Q: The target is the flagellar motor switch protein FliM from Acidithiobacillus: MRRGGGGGGQGRGQGGIRFGNEPGMRPAGMSLADEESMEQRMLAGTGNTDKRARHQHDQEVFHTLLRHHDQIQRELTRLPDGIRSLTTSANPEIVGLLHDHVPAMHHRLEENFGLRFWDPAFPEIFAQREKVRMEVTLVPNGVLVEETSEDPNVVILIQAHGIVVNLFVQRGFAQAQEVSPLPDNYQRVLGG

The starting design is a 63-residue minibinder: QPRGQFTYENINFFSQAAKMTPEEIKKALAEFFKKHDVSEKEKEDMRFIVEIINEDKRDGLIR

Predicted starting complex, target first:
């Protein structure tokens, strides 16, 4: 079917991230086959080496955004079926990190490559991922995201998570050290 | 059976692991593998996620 322009991701071969630089250091995307043989290669070859490198990069970007949270602005709009958010910065280097971070989180959601397993809202978001429509639009000064669902229970989760992201922007690492309590009216699909 | 999706038991394990020391996690993971029919791929994946949890503890993201 249609594969969109991006195909499967290619990992980064180096640990450094350069702020303010334009493309040329990122390899062209390599489309990974959606074939079942992909899983066998991961089992037989590097184990989780590729996912480790991706997570290390994503974590480095996330931590940098948290350190500079005071240079980030965010506008959250509640929709009847979800949220719309605009996250921006006057600093082009921060915009570049937002353009890296938000698509990476979208990709991880699609492939069920979770994070923050200790924070109860995150496992629920990943468990509900097939009911979440996430549209990401890169704009010159930031990123616009719409997250919606046809399931009213999932809408509750989406809206609660959107508020938590506001707190990440407002508080940086102080918020990252907190758990995201699930709303009382959200019906959990995981135990606990 | 479907693949690429963590089970209810896996997710619950990780939530509890966040509250444990690395030594307690290692012990609990071994017990999890004894009680559940876990493929070698799933074992490797779970060990990787435990490593991430332990890294997050060292980085101060978990109190």
């Amino acid at each position: 079917m249609r594969r969109g322009g991006g195909g499967g991701g290619q990992g980064r071969g180096q640990g450094g991230i350069r702020f303010g630089n334009e493309p040329g250091m990122r390899p062209a995307g390599m489309s990974l086959a959606d074939e079942e043989s992909m899983e066998q290669r991961m089992l037989a070859g590097t184990g989780n080496t590729d996912k480790r490198a991706r997570h290390q990069h994503d974590q480095e970007v996330f931590h940098t955004l948290l350190r500079h949270h005071d240079q980030i602005q965010r506008e959250l709009t509640r929709l009847p079926d979800g949220i719309r958010s605009l996250t921006t910065s006057a600093n082009p280097e921060i915009v570049g990190l937002l353009h890296d971070h938000v698509p990476a989180m979208h990709h991880r959601l699609e492939e069920n490559f979770g994070l923050r397993f200790w924070d109860p809202a995150f496992p629920e978001i990943f468990a509900q991922r097939e009911k979440v429509r996430m549209e990401v639009t890169l704009v010159p000064n930031g990123v616009l995201v719409e997250e919606t669902s046809e399931d009213p229970n999932v809408v509750i989760l989406i809206q609660a998570h959107g508020i938590v992201v506001n707190l990440f922007v407002q508080r940086g690492f102080a918020q990252a050290q907190e758990v995201s309590p699930l709303p009382d009216n959200y019906q959990r699909v995981l135990g606990g | 059976q479907p693949r690429g999706q963590f089970t209810y038991e896996n997710i619950n394990f990780f939530s509890q692991a966040a509250k444990m020391t690395p030594e307690e996690i290692k012990k609990a993971l071994a017990e999890f593998f004894k009680k559940h029919d876990v493929s070698e791929k799933e074992k490797e994946d779970m060990r990787f996620i435990v490593e991430i949890i332990n890294e997050d503890k060292r980085d101060g993201l978990i109190r």

Where do they meet?

A: Binder helix 1 lies against target F117, W118, P123 and L190. Helix 3 runs along target K51, R52, H55 and Q59, and the binder's tail reaches target F173 and Q177. All structures and binding changes here are computed, and none is confirmed by measurement.

Q: Binder R3 has no steady contact, and I49 touches target F117. Do R3->Y and I49->N together reduce binding?

A: No, they increase predicted binding, and both are kept. Y3 rests against target K51, R54, E111 and F113, hydrogen-bonding to R54, while N49 still meets F117. The binder shifts and gains salt bridges to target K51 and R52. The tyrosine plausibly anchors a loose loop, though neither swap is tested alone.

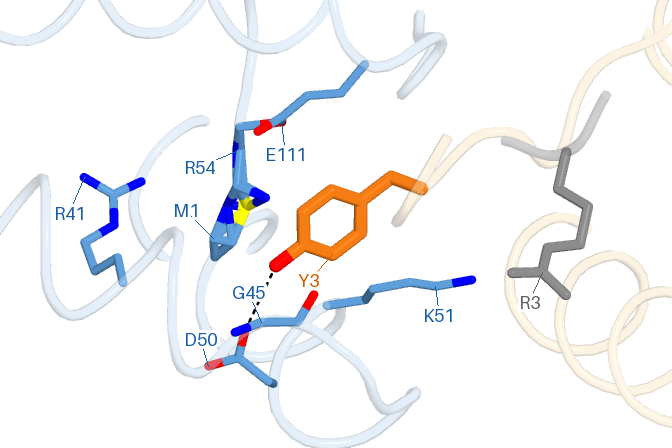
R3->Y near target K51, R54 and E111, with the old side chain gray and overlaid on the new pose, the new one orange and target residues blue. In every panel, a dashed line is a polar contact in that particular model; the description keeps to bonds found in a majority of the models.

Q: Binder E44 has a backbone hydrogen bond to target N48, and D45 a salt bridge to target K51. How do E44->S and D45->Y affect affinity?

A: Predicted affinity falls sharply, so both are dropped. The variant cannot be placed reliably on the target. Removing two negative charges near a lysine may be the cause.

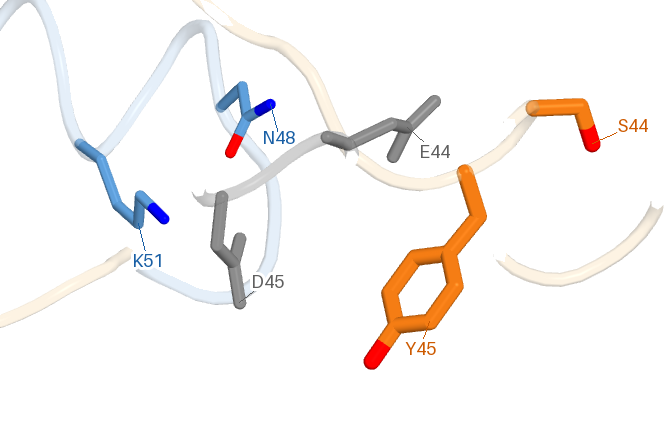
E44->S and D45->Y, overlaid on the earlier pose beside target N48 and K51.

Q: Binder F48 lies against target K51, R52 and F113. Is the F48->P variant tighter or looser than the best design so far?

A: Far looser in the prediction, so F48 stays. No dependable bound arrangement emerges. Proline removes the aromatic surface and probably disrupts helix 3.

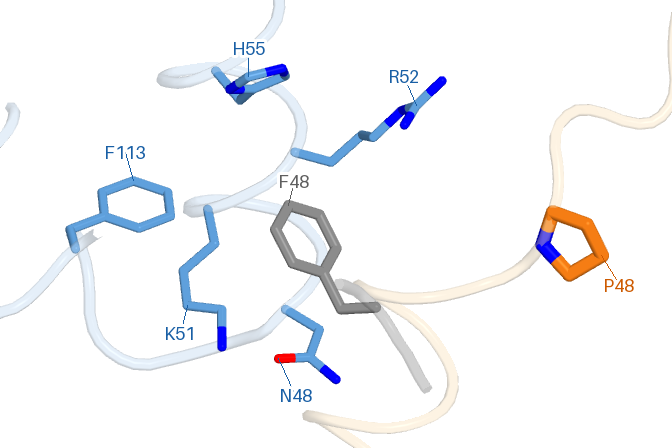
F48->P, overlaid on the earlier pose near target K51, R52 and F113.

Q: In helix 1, Y8 touches target A127 and L190, and F14 touches target F117. What do Y8->P and F14->Y do to binding?

A: Modelled binding becomes stronger, and both carry forward. P8 keeps L190 and Y14 keeps F117, while binder Y3 loses its hydrogen bond to target R54. The contacts don't explain the gain, although proline is generally easier to accommodate near a helix's start.

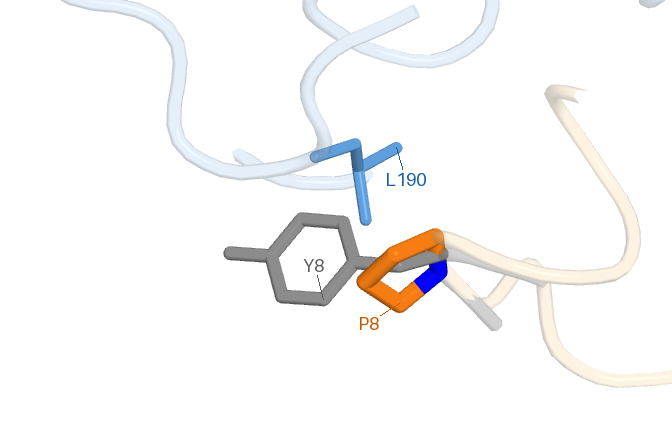
Y8->P beside target L190, with the old binder overlaid on the new pose.

Q: Binder P8 meets target L190, and F48 meets target K51 and R52. Are P8->F and F48->Y bad news?

A: Yes, very bad news for predicted binding, and the pair is dropped. F8 spreads across target V189, L190 and G191, Y48 touches only R52, and binder F6 loses target G114. Bulk at position 8 may displace the neighboring loop, but this variant alone cannot separate the swaps.

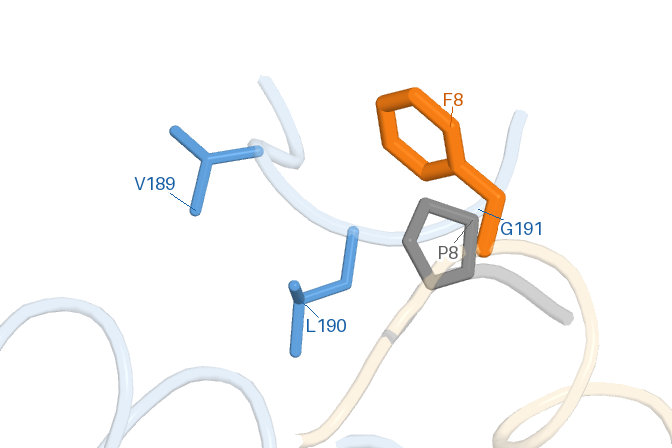
P8->F beside target V189, L190 and G191.

Q: At the binder's ends, Q1 has no steady contact and R63 grazes target Q177. Do Q1->R and R63->L reduce binding?

A: Yes, they are predicted to, and neither is kept. Neither new residue settles on the target, and binder F6 again loses target G114. Small rearrangements elsewhere leave the cause unclear.

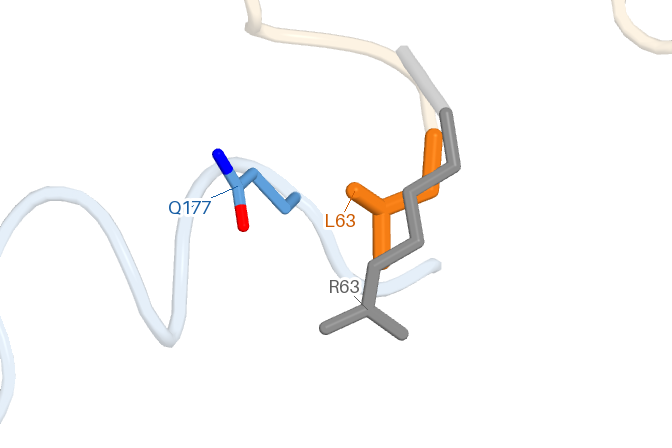
R63->L near target Q177, with the old binder overlaid on the new pose.

Q: Evaluate F48->Y alone, where the binder's ring lies against target K51 and R52.

A: Computed affinity increases, making this the best design so far. Y48 touches R52, and binder E55 loses its salt bridge to that residue, so the contacts offer no clear reason. The result does point to P8->F as the trouble in the earlier pair.

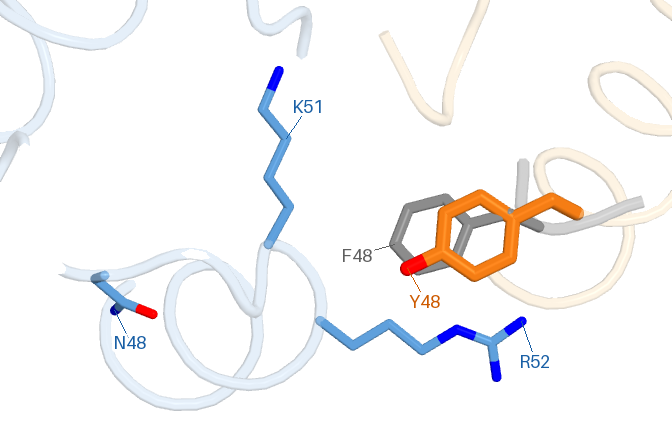
F48->Y beside target N48, K51 and R52.

Q: Binder P2 brushes target F113, and I62 rests on target W118. Is the variant with P2->Q and I62->N tighter or looser?

A: Much looser, by prediction, so it is set aside. Q2 reaches target K51 and F113, but N62 has no stable contact, the binder shifts, and its R63 loses a salt bridge to target E178. Losing hydrophobic cover on W118 is a plausible cost, as is losing proline's rigidity.

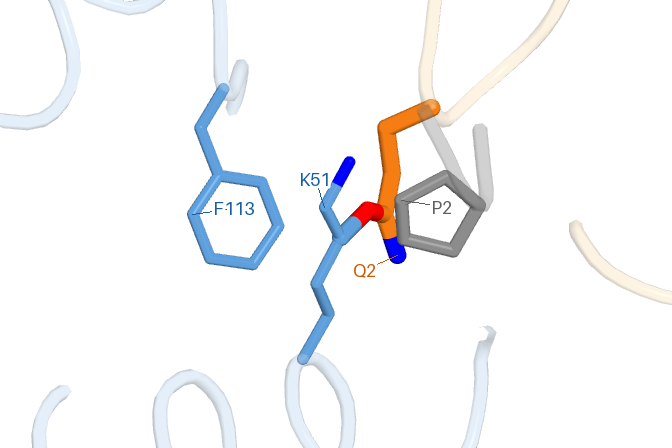
P2->Q beside target K51 and F113.

Q: I11, in helix 1, touches target P123. What consequence does I11->W have?

A: Expected binding becomes much weaker, so I11 stays. Tryptophan reaches target P120, P123, L190 and G191, but binder P8 loses L190, and S15 and A18 lose target W118. The large ring seems to wedge the helix away from its other contacts.

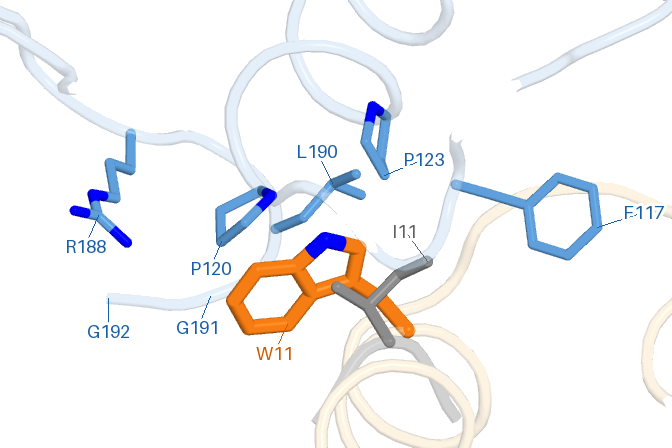
I11->W among target P120, P123, L190 and G191.

Q: Binder Q1 now skims target K51 and F113, and R63 pairs with target E178. Are Q1->S and R63->I bad news?

A: Yes, predicted binding drops steeply, and both are discarded. S1 hydrogen-bonds to the backbone of target N112, and I63 touches target Q177. These apparently fail to repay the lost salt bridge and binder F6's lost contact with target P123.

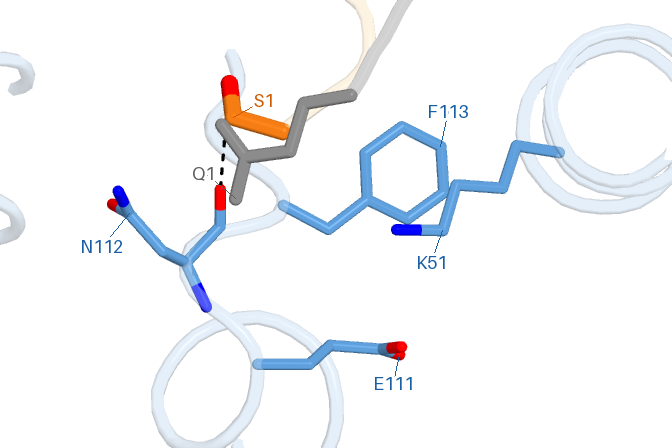
Q1->S near target K51, N112 and F113.

Q: In helix 3, N49 touches target F117 and D59 touches target H63. Do N49->M and D59->S reduce binding?

A: Yes, greatly in the prediction, so neither stays. M49 still meets F117 and S59 hydrogen-bonds to H63, leaving the loss unexplained by contacts. Aspartate's charge may matter, or position 49 may prefer a smaller, polar residue.

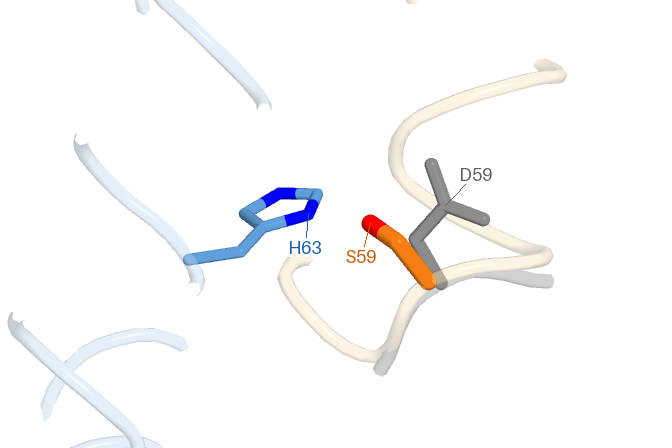
D59->S beside target H63.

Q: F6, in the binder's opening loop, contacts target G114, F117 and P123. How does F6->W affect affinity?

A: Modelled affinity increases, and W6 is kept. It retains those contacts, reaches target L190 and hydrogen-bonds to target N112. Binder Y3 and G4 gain hydrogen bonds too, and D45 pairs with target K51. Tryptophan's broader ring and NH group likely suit this hydrophobic patch with its polar edge.

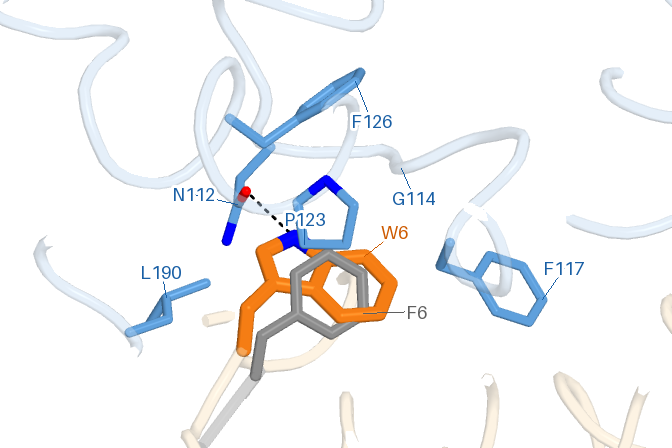
F6->W among target N112, G114, F117, P123 and L190.

Q: Binder Y48 now lies against target K51 and R52. Is the Y48->F variant tighter or looser than the best design so far?

A: Neither; predicted affinity is about the same, so Y48 remains. F48 keeps both contacts and adds target F113. The hydroxyl's earlier advantage seems to depend on the surrounding design.

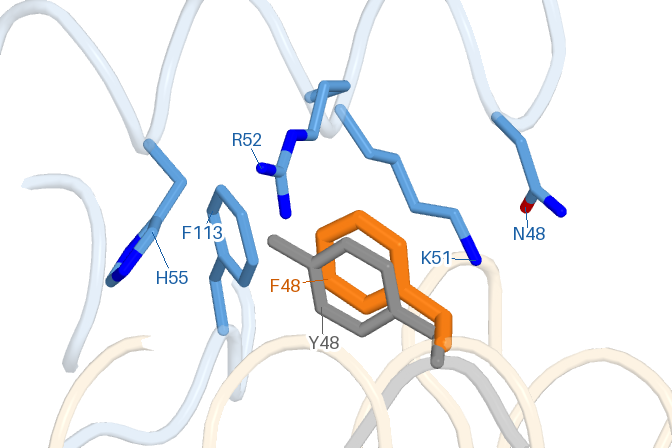
Y48->F beside target K51, R52 and F113.

Q: Binder Y14 rests on target F117. What does Y14->F do?

A: Computed binding becomes far weaker, so Y14 stays. F14 still touches F117, but binder Y3 loses target K51, R54 and E111. The hydroxyl may help seat the binder indirectly, though the local contacts don't show how.

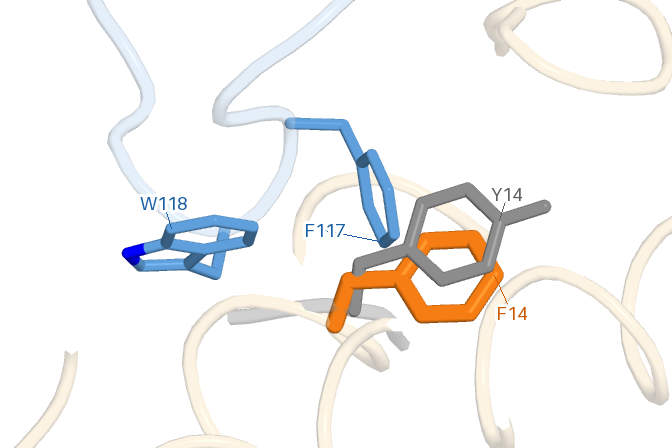
Y14->F beside target F117 and W118.

Q: Binder I11 touches target P123 and L190, and L61 in the tail touches target H63 and F173. Are I11->V and L61->I bad news?

A: No, they are good news for predicted binding, and both are kept. V11 retains only P123, while I61 holds its neighbors and adds target W118 and A176. Isoleucine's branching may fit better, or valine may ease crowding; their contributions aren't separated.

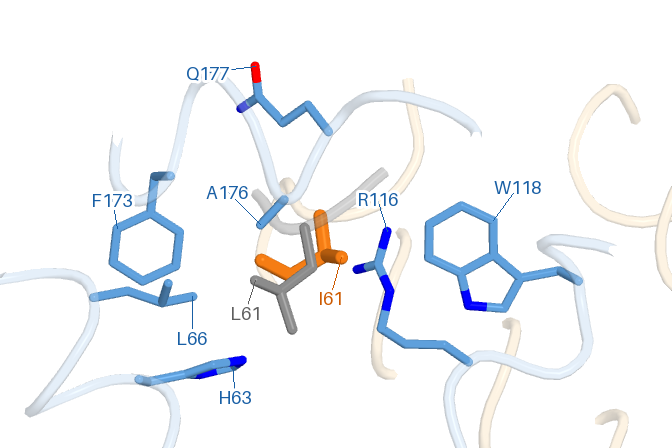
L61->I among target H63, W118, F173 and A176.

Q: Which design is best overall?

A: That last variant, predicted to bind far better than the start. It carries R3->Y, F6->W, Y8->P, I11->V, F14->Y, F48->Y, I49->N and L61->I.

Its sequence is: QPYGQWTPENVNFYSQAAKMTPEEIKKALAEFFKKHDVSEKEKEDMRYNVEIINEDKRDGIIR

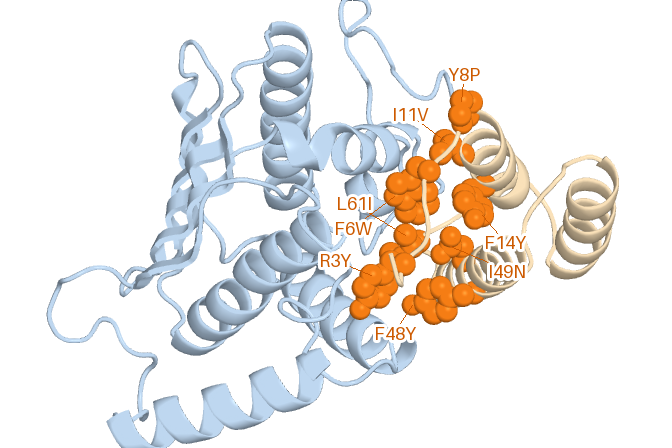
The whole final complex, with the target pale blue, the binder pale orange and side chains that differ from the start as orange spheres.

Q: What does this target want from a binder?

A: The predictions favor aromatics with hydrogen-bonding groups at binder positions 3, 6 and 14: tyrosine by target R54, tryptophan between target N112 and P123, and tyrosine on target F117. Single swaps support W6 and Y14. Position 48 accepts phenylalanine or tyrosine against target K51 and R52.

They also favor branched hydrophobic residues at binder 52, 53, 61 and 62 around target F117 and W118, and acids at 45, 51 and 55 facing target K51 and R52. Polar N49, D56, D59 and R63 complete the binder's interface. These preferences rest on modelled contacts or paired swaps.

They disfavor proline at 48 and bulky replacements for the compact residues at 8 and 11, even when those touch more of the target. Variants that remove binder D45, D59, I62 or R63 also fare worse, though each carries a second swap that may share the blame.